# A nanobody against the helix and loop of a PadR-family regulator

The starting design is a nanobody (VHH) that sits along a helix of its target and reaches toward a neighboring loop. The target is a transcription regulator PadR N-terminal domain-containing protein from the Terrabacteria group.

Target sequence: MNLSTLMILGLLASHGPSHGHQLRRTAEQTDVGKWGGVNVGALYRELGQLEKEGLIEPLRTEQVGKRPERTVYSITEAGRQEFGRLREQAIGELHFGVDPFQVALLFGRTEDRAELQRLLDKRKQVIEATIGYIKAESAELEEAQRIGPLDVALFRRRIMQLETELSWHSELDRLLNPSA

Starting nanobody: QVQLQESGGGLVQAGGSLRLSCAASGRTSSIRATGWYRQAPGKEREFVATILRSGGTHYADSVKGRFTISRDNAKNTVYLQMNSLKPEDTAVYYCAALPIEPDPDNEDEIVTGLYWGQGTQVTVSS

The predicted pose of the binder on its target:
């Protein structure tokens, strides 16, 4: 599944004609654009391919004053059909993401158990701080009407995942320290 | 390379107020959020409040309406105004800065850790 394709087609279908800079800025405000594995920087490179495939089309080219020229794209009917297909596929599939932490933990049976515990404690602290950040940022975006209800739901889902990760850390601590 | 220095802690009677300060120095460009955390004896460190570079704020439920976080950009300082203090607010209060940077390999944002201050004691007597 090409997540950049799904993201671009979805943004154009829901927000209307846009140029690449607008698409990137909109994507950067979402949980998916921040934390969800969508390569926001690659959106520009993907626009050319989607135009070649007939899924988007240039609506107009604009130059305001002495600023660089920009192309405003619109989604085509073929693009809307492809978005529907990709969306149905993405909802129907279960994906397991890559997680460097789980690989690191698997080999964390080093001779220094105290070092492992110190790193796990630091990770919990980072998770706690990240929850606070996401709560503040998502509330700010919602108040400013920069994101919709499904964006809010995805930020909330991220928070719930991180809270569950903290609960799992407590279980791991008990496993590693039975008398504590 | 960010250094955080807290000040403003002390002893106060229940119902009183204190203002904590967190002055940041060094390379602060990656800091997307600065917050306050507290740790009471025998308890885990808990979130209190955070402020974004943009000024957006979020509070723990236990302090909403009593505590206010704010930022003075000219002084590179974040404040926590604590009003209507209760004995259960007694803790060491820590300032923390959360760096979030683009990952140079895939352009996603990553959290690269936390910077912590040394803590300041707040004691609320009944």
């Amino acid at each position: 599944m090409n997540l950049s394709t799904l993201m671009i087609l979805g943004l154009l279908a829901s927000h209307g004609p846009s140029h690449g800079h607008q698409l990137r800025r909109t994507a950067e405000q979402t949980d998916v654009g921040k934390w969800g594995g969508v390569n926001v920087g690659a959106l520009y490179r993907e626009l050319g391919q989607l135009e070649k495939e007939g899924l988007i089309e240039p609506l107009r080219t604009e130059q305001v004053g002495k600023r660089p020229e920009r192309t405003v794209y619109s989604i085509t009917e073929a693009g809307r059909q492809e978005f529907g297909r990709l969306r149905e596929q993405a909802i129907g599939e279960l994906h397991f993401g890559v997680d460097p932490f789980q690989v690191a933990l698997l080999f964390g049976r080093t001779e220094d158990r105290a070092e492992l515990q110190r790193l796990l404690d630091k990770r919990k602290q980072v998770i706690e701080a990240t929850i606070g950040y996401i709560k503040a940022e998502s509330a700010e975006l919602e108040e400013a009407q920069r994101i919709g209800p499904l964006d809010v739901a995805l930020f909330r889902r991220r928070i719930m995942q991180l809270e569950t990760e903290l609960s799992w850390h407590s279980e791991l601590d008990r496993l590693l320290n039975p008398s504590a | 390379q960010v250094q955080l220095q807290e000040s403003g802690g002390g002893l106060v009677q229940a119902g009183g107020s204190l203002r904590l300060s967190c002055a940041a120095s060094g390379r602060t460009s990656s800091i997307r959020a600065t917050g306050w955390y507290r740790q009471a004896p025998g308890k885990e460190r808990e979130f209190v409040a955070t402020i974004l570079r943009s000024g957006g704020t979020h509070y723990a439920d236990s302090v909403k309406g009593r505590f206010t976080i704010s930022r003075d950009n000219a002084k590179n300082t974040v404040y926590l105004q604590m009003n209507s203090l209760k004995p259960e607010d007694t803790a060491v209060y820590y300032c923390a800065a959360l760096p979030i940077e683009p990952d140079p390999d895939n352009e996603d944002e990553i959290v690269t850790g936390l910077y912590w201050g040394q803590g300041t004691q707040v004691t609320v007597s009944s």

Numbering runs sequentially along each chain and follows no antibody scheme. All structures and outcomes are computed rather than measured, with each effect resting on how a structure prediction model scores the interface.

The target helix presents residues Q125 to E140. At its center, Y133 is surrounded by binder residues R32 and A33 of CDR1, L52 of CDR2, and L98 and I100 of CDR3. Toward one end, the binder's V111 and L114, with framework residues Y37 and W116, cover target Q125, V126 and A129. Toward the other, binder T50 and H58 rest on the helix, while S54 and the backbone of G56 hydrogen-bond to target E140. CDR3 also meets W35 in the target's K34 to N39 loop.

Each candidate is made from the current lead, initially the starting design, and is compared with it.

## Contacts of CDR2 and CDR3

The first candidate combines the replacements L52D and I100T, and its predicted binding is far weaker. In the current lead, L52 lies against target Y133, A136 and E137, and I100 spans target W35 and Y133. The candidate cannot be placed reliably, so its contacts are unknown. Putting two polar groups where hydrocarbon covered Y133 is a plausible cause, but the loss cannot be assigned to either replacement alone.

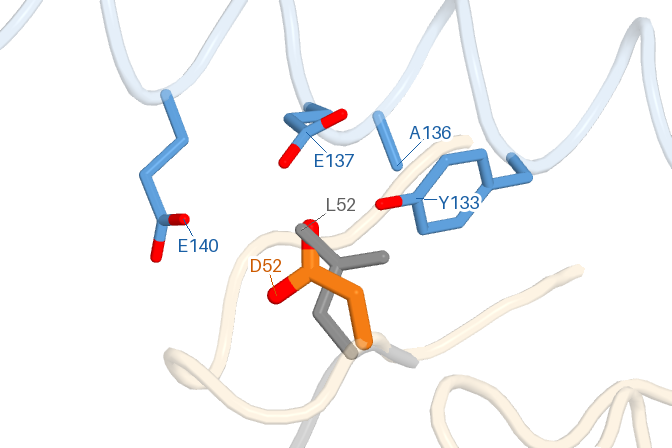
L52D is overlaid on the earlier pose, with the old side chain in gray, the new one in orange, and target Y133, A136, E137 and E140 in blue. Here and below, any dashes link polar atoms that lie close in one sampled model; a bond that most other predictions lack is treated as absent in the text.

E107P, in CDR3, is probably inferior by the score and is not kept. The glutamate touches target G41 and hydrogen-bonds to its backbone, whereas the proline candidate has no dependable pose. Proline lacks the carboxylate and restricts the backbone, and either change could matter.

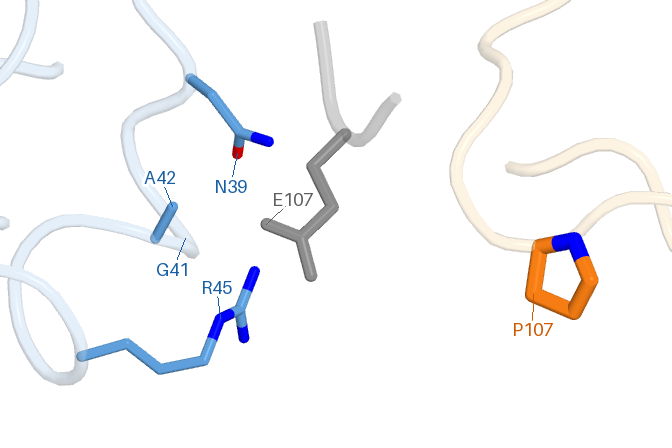
E107P is overlaid on the earlier pose beside target N39, G41, A42 and R45.

With L114F, computed binding goes down. The leucine, late in CDR3, fits against target Q125, V126 and A129. The placement of the candidate is uncertain, so it is only an inference that a broad, rigid ring suits this patch less well than a branched aliphatic chain.

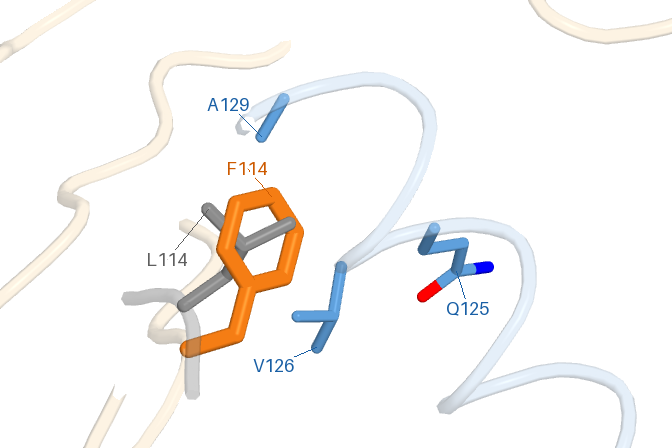
L114F is shown with target Q125, V126 and A129.

G55K, in CDR2, is computed to be strongly favorable, and this candidate becomes the current lead. The glycine only grazes target E140, and the lysine forms no lasting contact with the target, so direct contacts do not explain the gain. A positive charge near the acidic end of the helix might help at a distance.

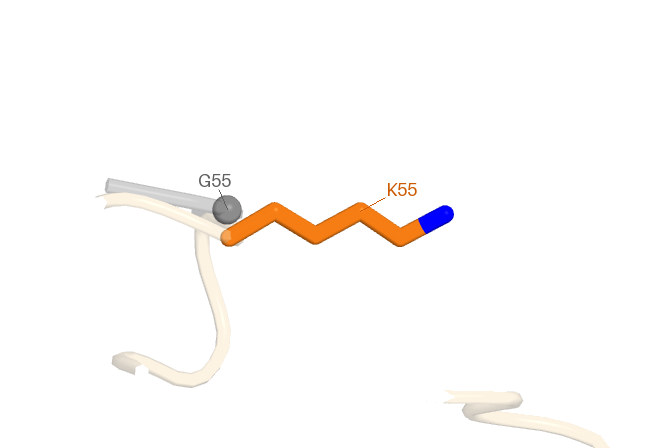
G55K is shown with no target residue close enough to be drawn.

## Along the target helix

V111L makes predicted binding far weaker. In the current lead, this CDR3 valine nestles among target W35, V126 and T130, touching both loop and helix. Leucine retains only T130. Both side chains are hydrophobic, which suggests that the site depends on the compact, beta-branched shape of valine.

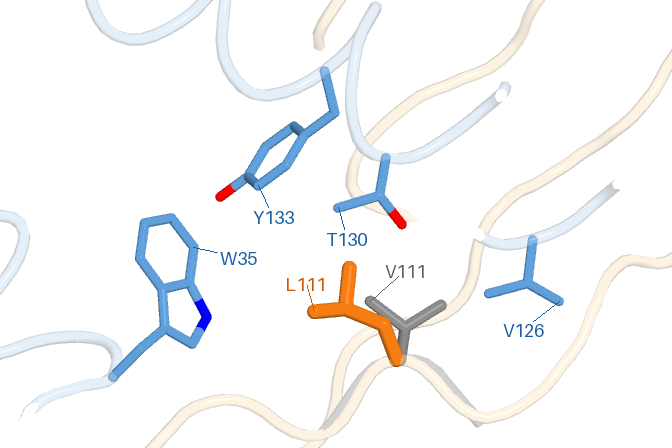
V111L is shown among target W35, V126, T130 and Y133.

Computed binding also drops sharply with G56N. In the current lead, this CDR2 glycine makes only glancing contact with target A136 and E140. Asparagine adds a hydrogen bond to the A136 backbone and leans on E140, so the contacts alone do not account for the loss. Added interactions need not mean a better design.

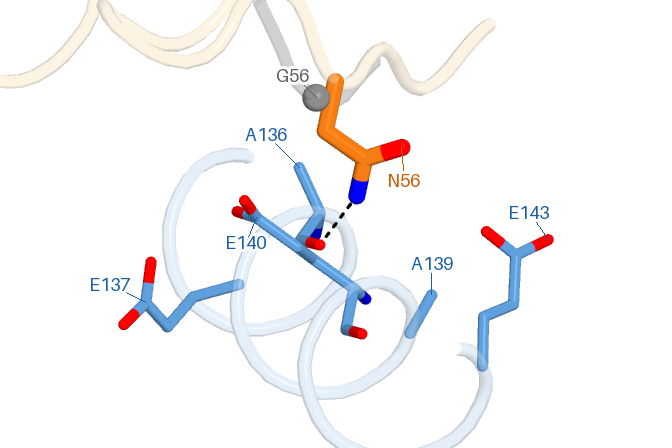
G56N is shown with target A136, E137, A139, E140 and E143.

L52R leaves predicted binding about the same and is not carried forward. Arginine preserves the packing against target Y133, A136 and E137 and adds a salt bridge to E140, while binder L114 loses its contact with target V126. The long aliphatic stem of arginine may stand in for leucine, but the new charge pair comes with no net benefit.

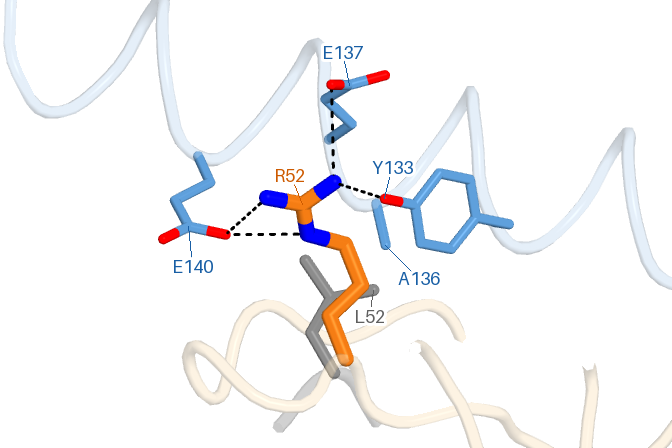
L52R is shown against target Y133, A136, E137 and E140.

L114Y is far inferior by the score. As with phenylalanine, the leucine's fit against target Q125, V126 and A129 gives way to a complex that cannot be modelled with confidence. The two results suggest that an aromatic ring is poorly accommodated here, and the tyrosine hydroxyl may add a further cost in size or polarity.

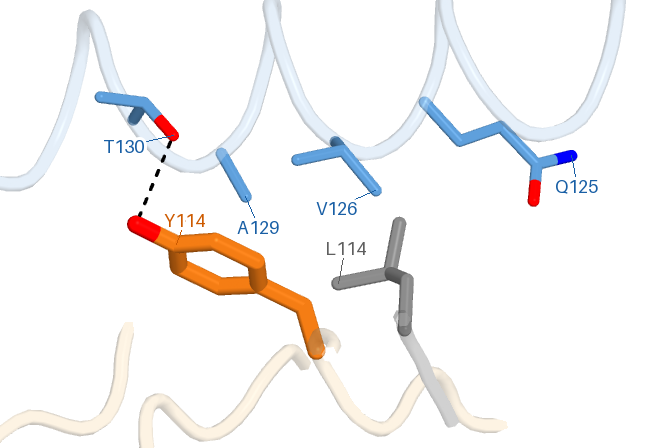
L114Y is shown with target Q125, V126, A129 and T130.

H58T is computed to be unfavorable. The CDR2 histidine lies across target K135 and A136, whereas threonine scarcely reaches A136. Binder T50 also loses its contact with target G132. The shorter side chain appears to leave this part of the helix less well covered.

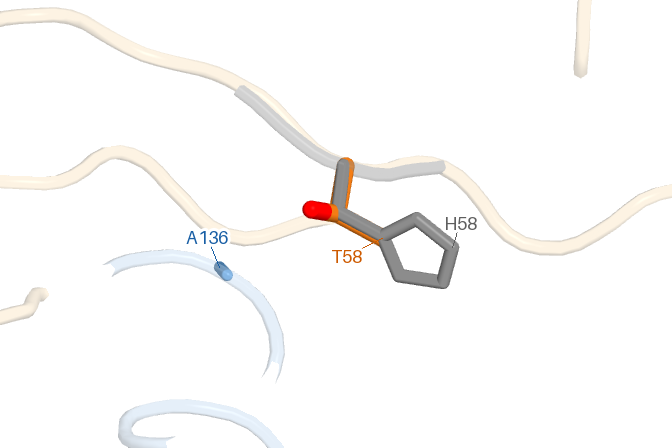
H58T is shown near target A136, with the old binder laid onto the new pose.

Predicted binding is weaker with V111Y. Tyrosine keeps target T130 and reaches Y133, but gives up W35 and V126. Other CDR3 contacts disappear too: the hydrogen bond from binder E107 to target G41, the packing of D108 against target W35, and the backbone pairing of E109 with target K34. Both substitutes for V111 lose W35 and V126, so valine may help seat CDR3 between helix and loop. Size alone is not the explanation, since the smaller leucine costs more.

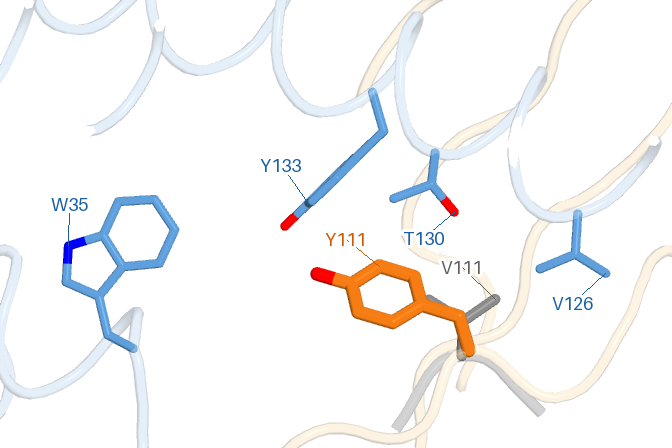
V111Y is shown among target W35, V126, T130 and Y133.

R32P, in CDR1, is essentially neutral by the score, and the current lead stands. Arginine both touches target Y133 and hydrogen-bonds to it, while proline keeps only the packing. That hydrogen bond seems to contribute little, or its loss is offset in some other way.

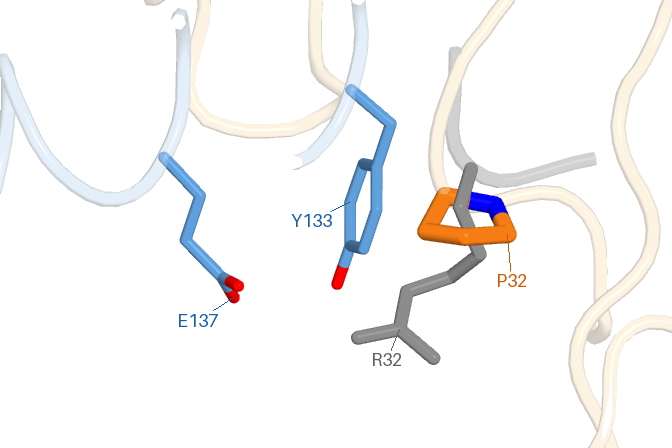
R32P is shown beside target Y133 and E137.

## The target loop and the edges of the helix

When H58L is paired with E107P, computed binding goes down and the nanobody shifts on the target. Leucine 58 meets target G132 in place of K135 and A136. Proline 107 has no persistent contact, where the glutamate of the current lead engages G41 and forms a salt bridge with target R24. Binder I110 gains target W35, but T50 leaves target G132, and D108 loses both W35 and its hydrogen bond to G37. With two regions disturbed, the share of each replacement is unclear.

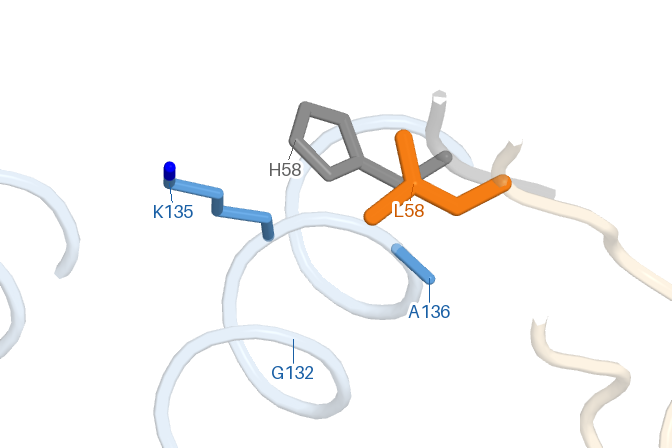
H58L is shown with target G132, K135 and A136.

D108N gives stronger predicted binding and joins G55K in the current lead. The CDR3 aspartate touches target W35 and hydrogen-bonds to the backbone of G37. Asparagine packs against G37 instead and bonds to the backbones of both G37 and V38. An amide can donate as well as accept hydrogen bonds and is cheaper to remove from water than a carboxylate, which may suit the exposed backbone of this loop.

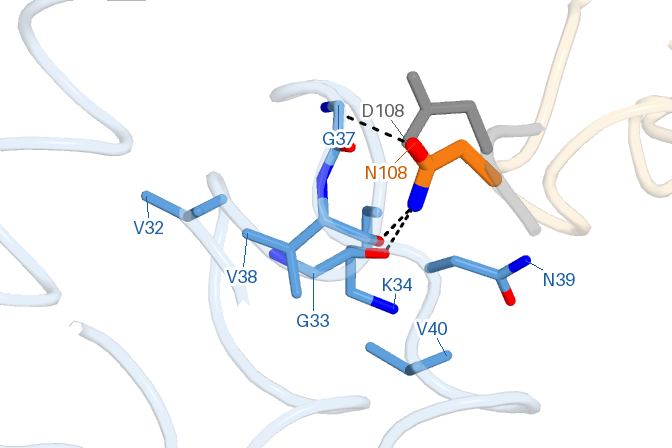
D108N is shown with target V32, G33, K34 and G37 through V40.

G113I is computed to be strongly unfavorable. Glycine and isoleucine alike only brush target V126, so the added bulk gains little locally. Elsewhere, binder E107 picks up a hydrogen bond to target N39 and a salt bridge to R45, and I110 meets target W35. Meanwhile, binder T50 and H58 lose target G132 and K135 respectively, and N108 loses its bond to G37. These scattered changes suggest that glycine permits a CDR3 conformation that isoleucine disturbs.

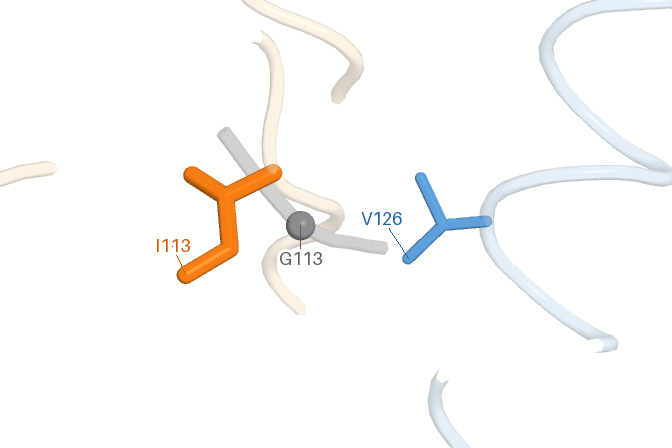
G113I is shown next to target V126.

The candidate carrying E107P and E109G is inferior by the score. Proline trades the hydrogen bond to target G41 for contact with N39. Glycine 109 keeps neither the backbone pairing with target K34 nor the packing against W35. Binder N108 also loses its bond to target G37, although R32 no longer sits close to the like charge of target K34. A looser hold on the loop is a likely cause, but E109G is never tested alone.

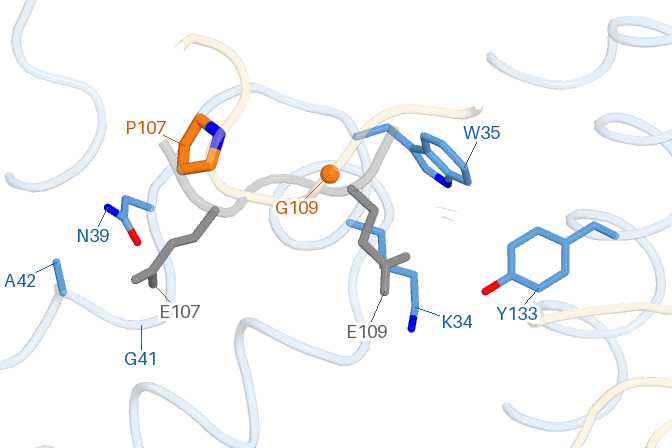
E107P and E109G are shown with target K34, W35, N39, G41, A42 and Y133.

Together, G56Y and T57V leave computed binding about level, and neither is kept. Tyrosine spreads over target A136, A139, E140 and E143 and hydrogen-bonds to E143, far more contact than glycine makes. Valine loses the threonine's faint touch on A136, and binder R32 gains a salt bridge with target E137. Position 56 can thus hold a large side chain, at least beside V57, so simple crowding is a poor explanation for the G56N result.

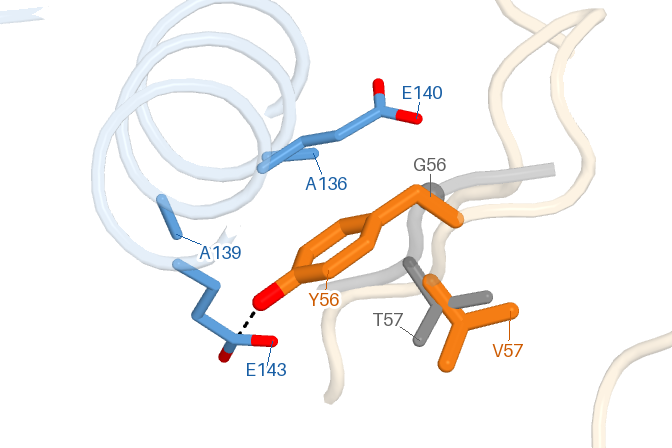
G56Y and T57V are shown with target A136, A139, E140 and E143.

Combining L52I with E107G is computed to be favorable, and both enter the current lead. Isoleucine covers the same target residues as leucine: Y133, A136 and E137. Glycine gives up the hydrogen bond to target G41 and only skims G33, K34 and N39, while binder N108 gains packing against W35 and loses its bond to V38. The benefit could come from a closer fit on the helix, a more pliable CDR3, or both.

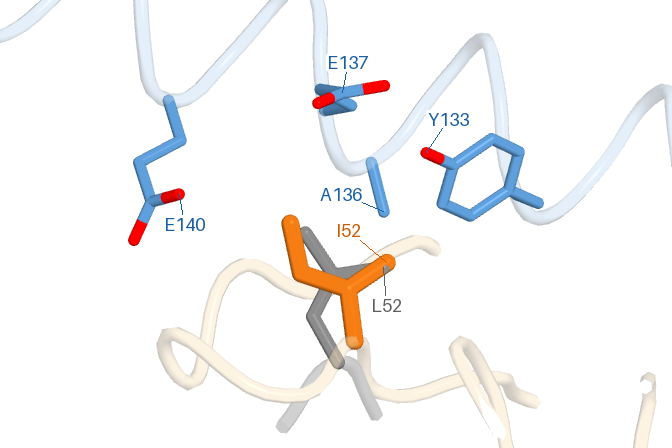
L52I is shown against target Y133, A136, E137 and E140.

## The whole interface

The best design of the series carries L52I, G55K, E107G and D108N. Its predicted binding is far stronger than that of the starting design, and its interface is modelled with confidence.

Final nanobody: QVQLQESGGGLVQAGGSLRLSCAASGRTSSIRATGWYRQAPGKEREFVATIIRSKGTHYADSVKGRFTISRDNAKNTVYLQMNSLKPEDTAVYYCAALPIEPDPDNGNEIVTGLYWGQGTQVTVSS

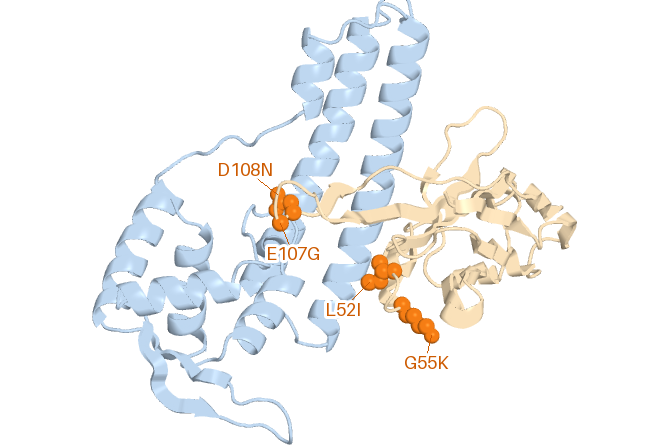
The final complex is shown with the target in pale blue, the binder in pale orange, and the side chains that differ from the start as orange spheres.

On the helix, the predictions favor close, largely nonpolar packing around target Y133, supplied by binder A33, L98, I100 and an isoleucine or leucine at 52. Arginine is tolerated at 52, as is proline at 32. Near target Q125, V126 and A129, the preferences are narrower: valine at 111, glycine at 113 and leucine at 114, with W116 bonding to Q125. Histidine is preferred at 58, over target K135 and A136. Binder S54 and G56 hydrogen-bond to target E140, and lysine is favored over glycine between them despite having no steady partner.

On the target loop, the predictions favor hydrogen bonds to the backbone and packing against W35, provided by a neutral amide at binder position 108 and by E109. Position 107 can do without its glutamate, at least as glycine alongside I52.

The changes they disfavor are aromatic rings at 114, leucine or tyrosine at 111, isoleucine at 113, asparagine at 56, threonine at 58, and short polar residues at 52 and 100 together. Proline at 107 is probably best avoided too. Across this interface, an extra salt bridge or hydrogen bond is no assurance of stronger predicted binding, and the favored designs keep their fit on both helix and loop.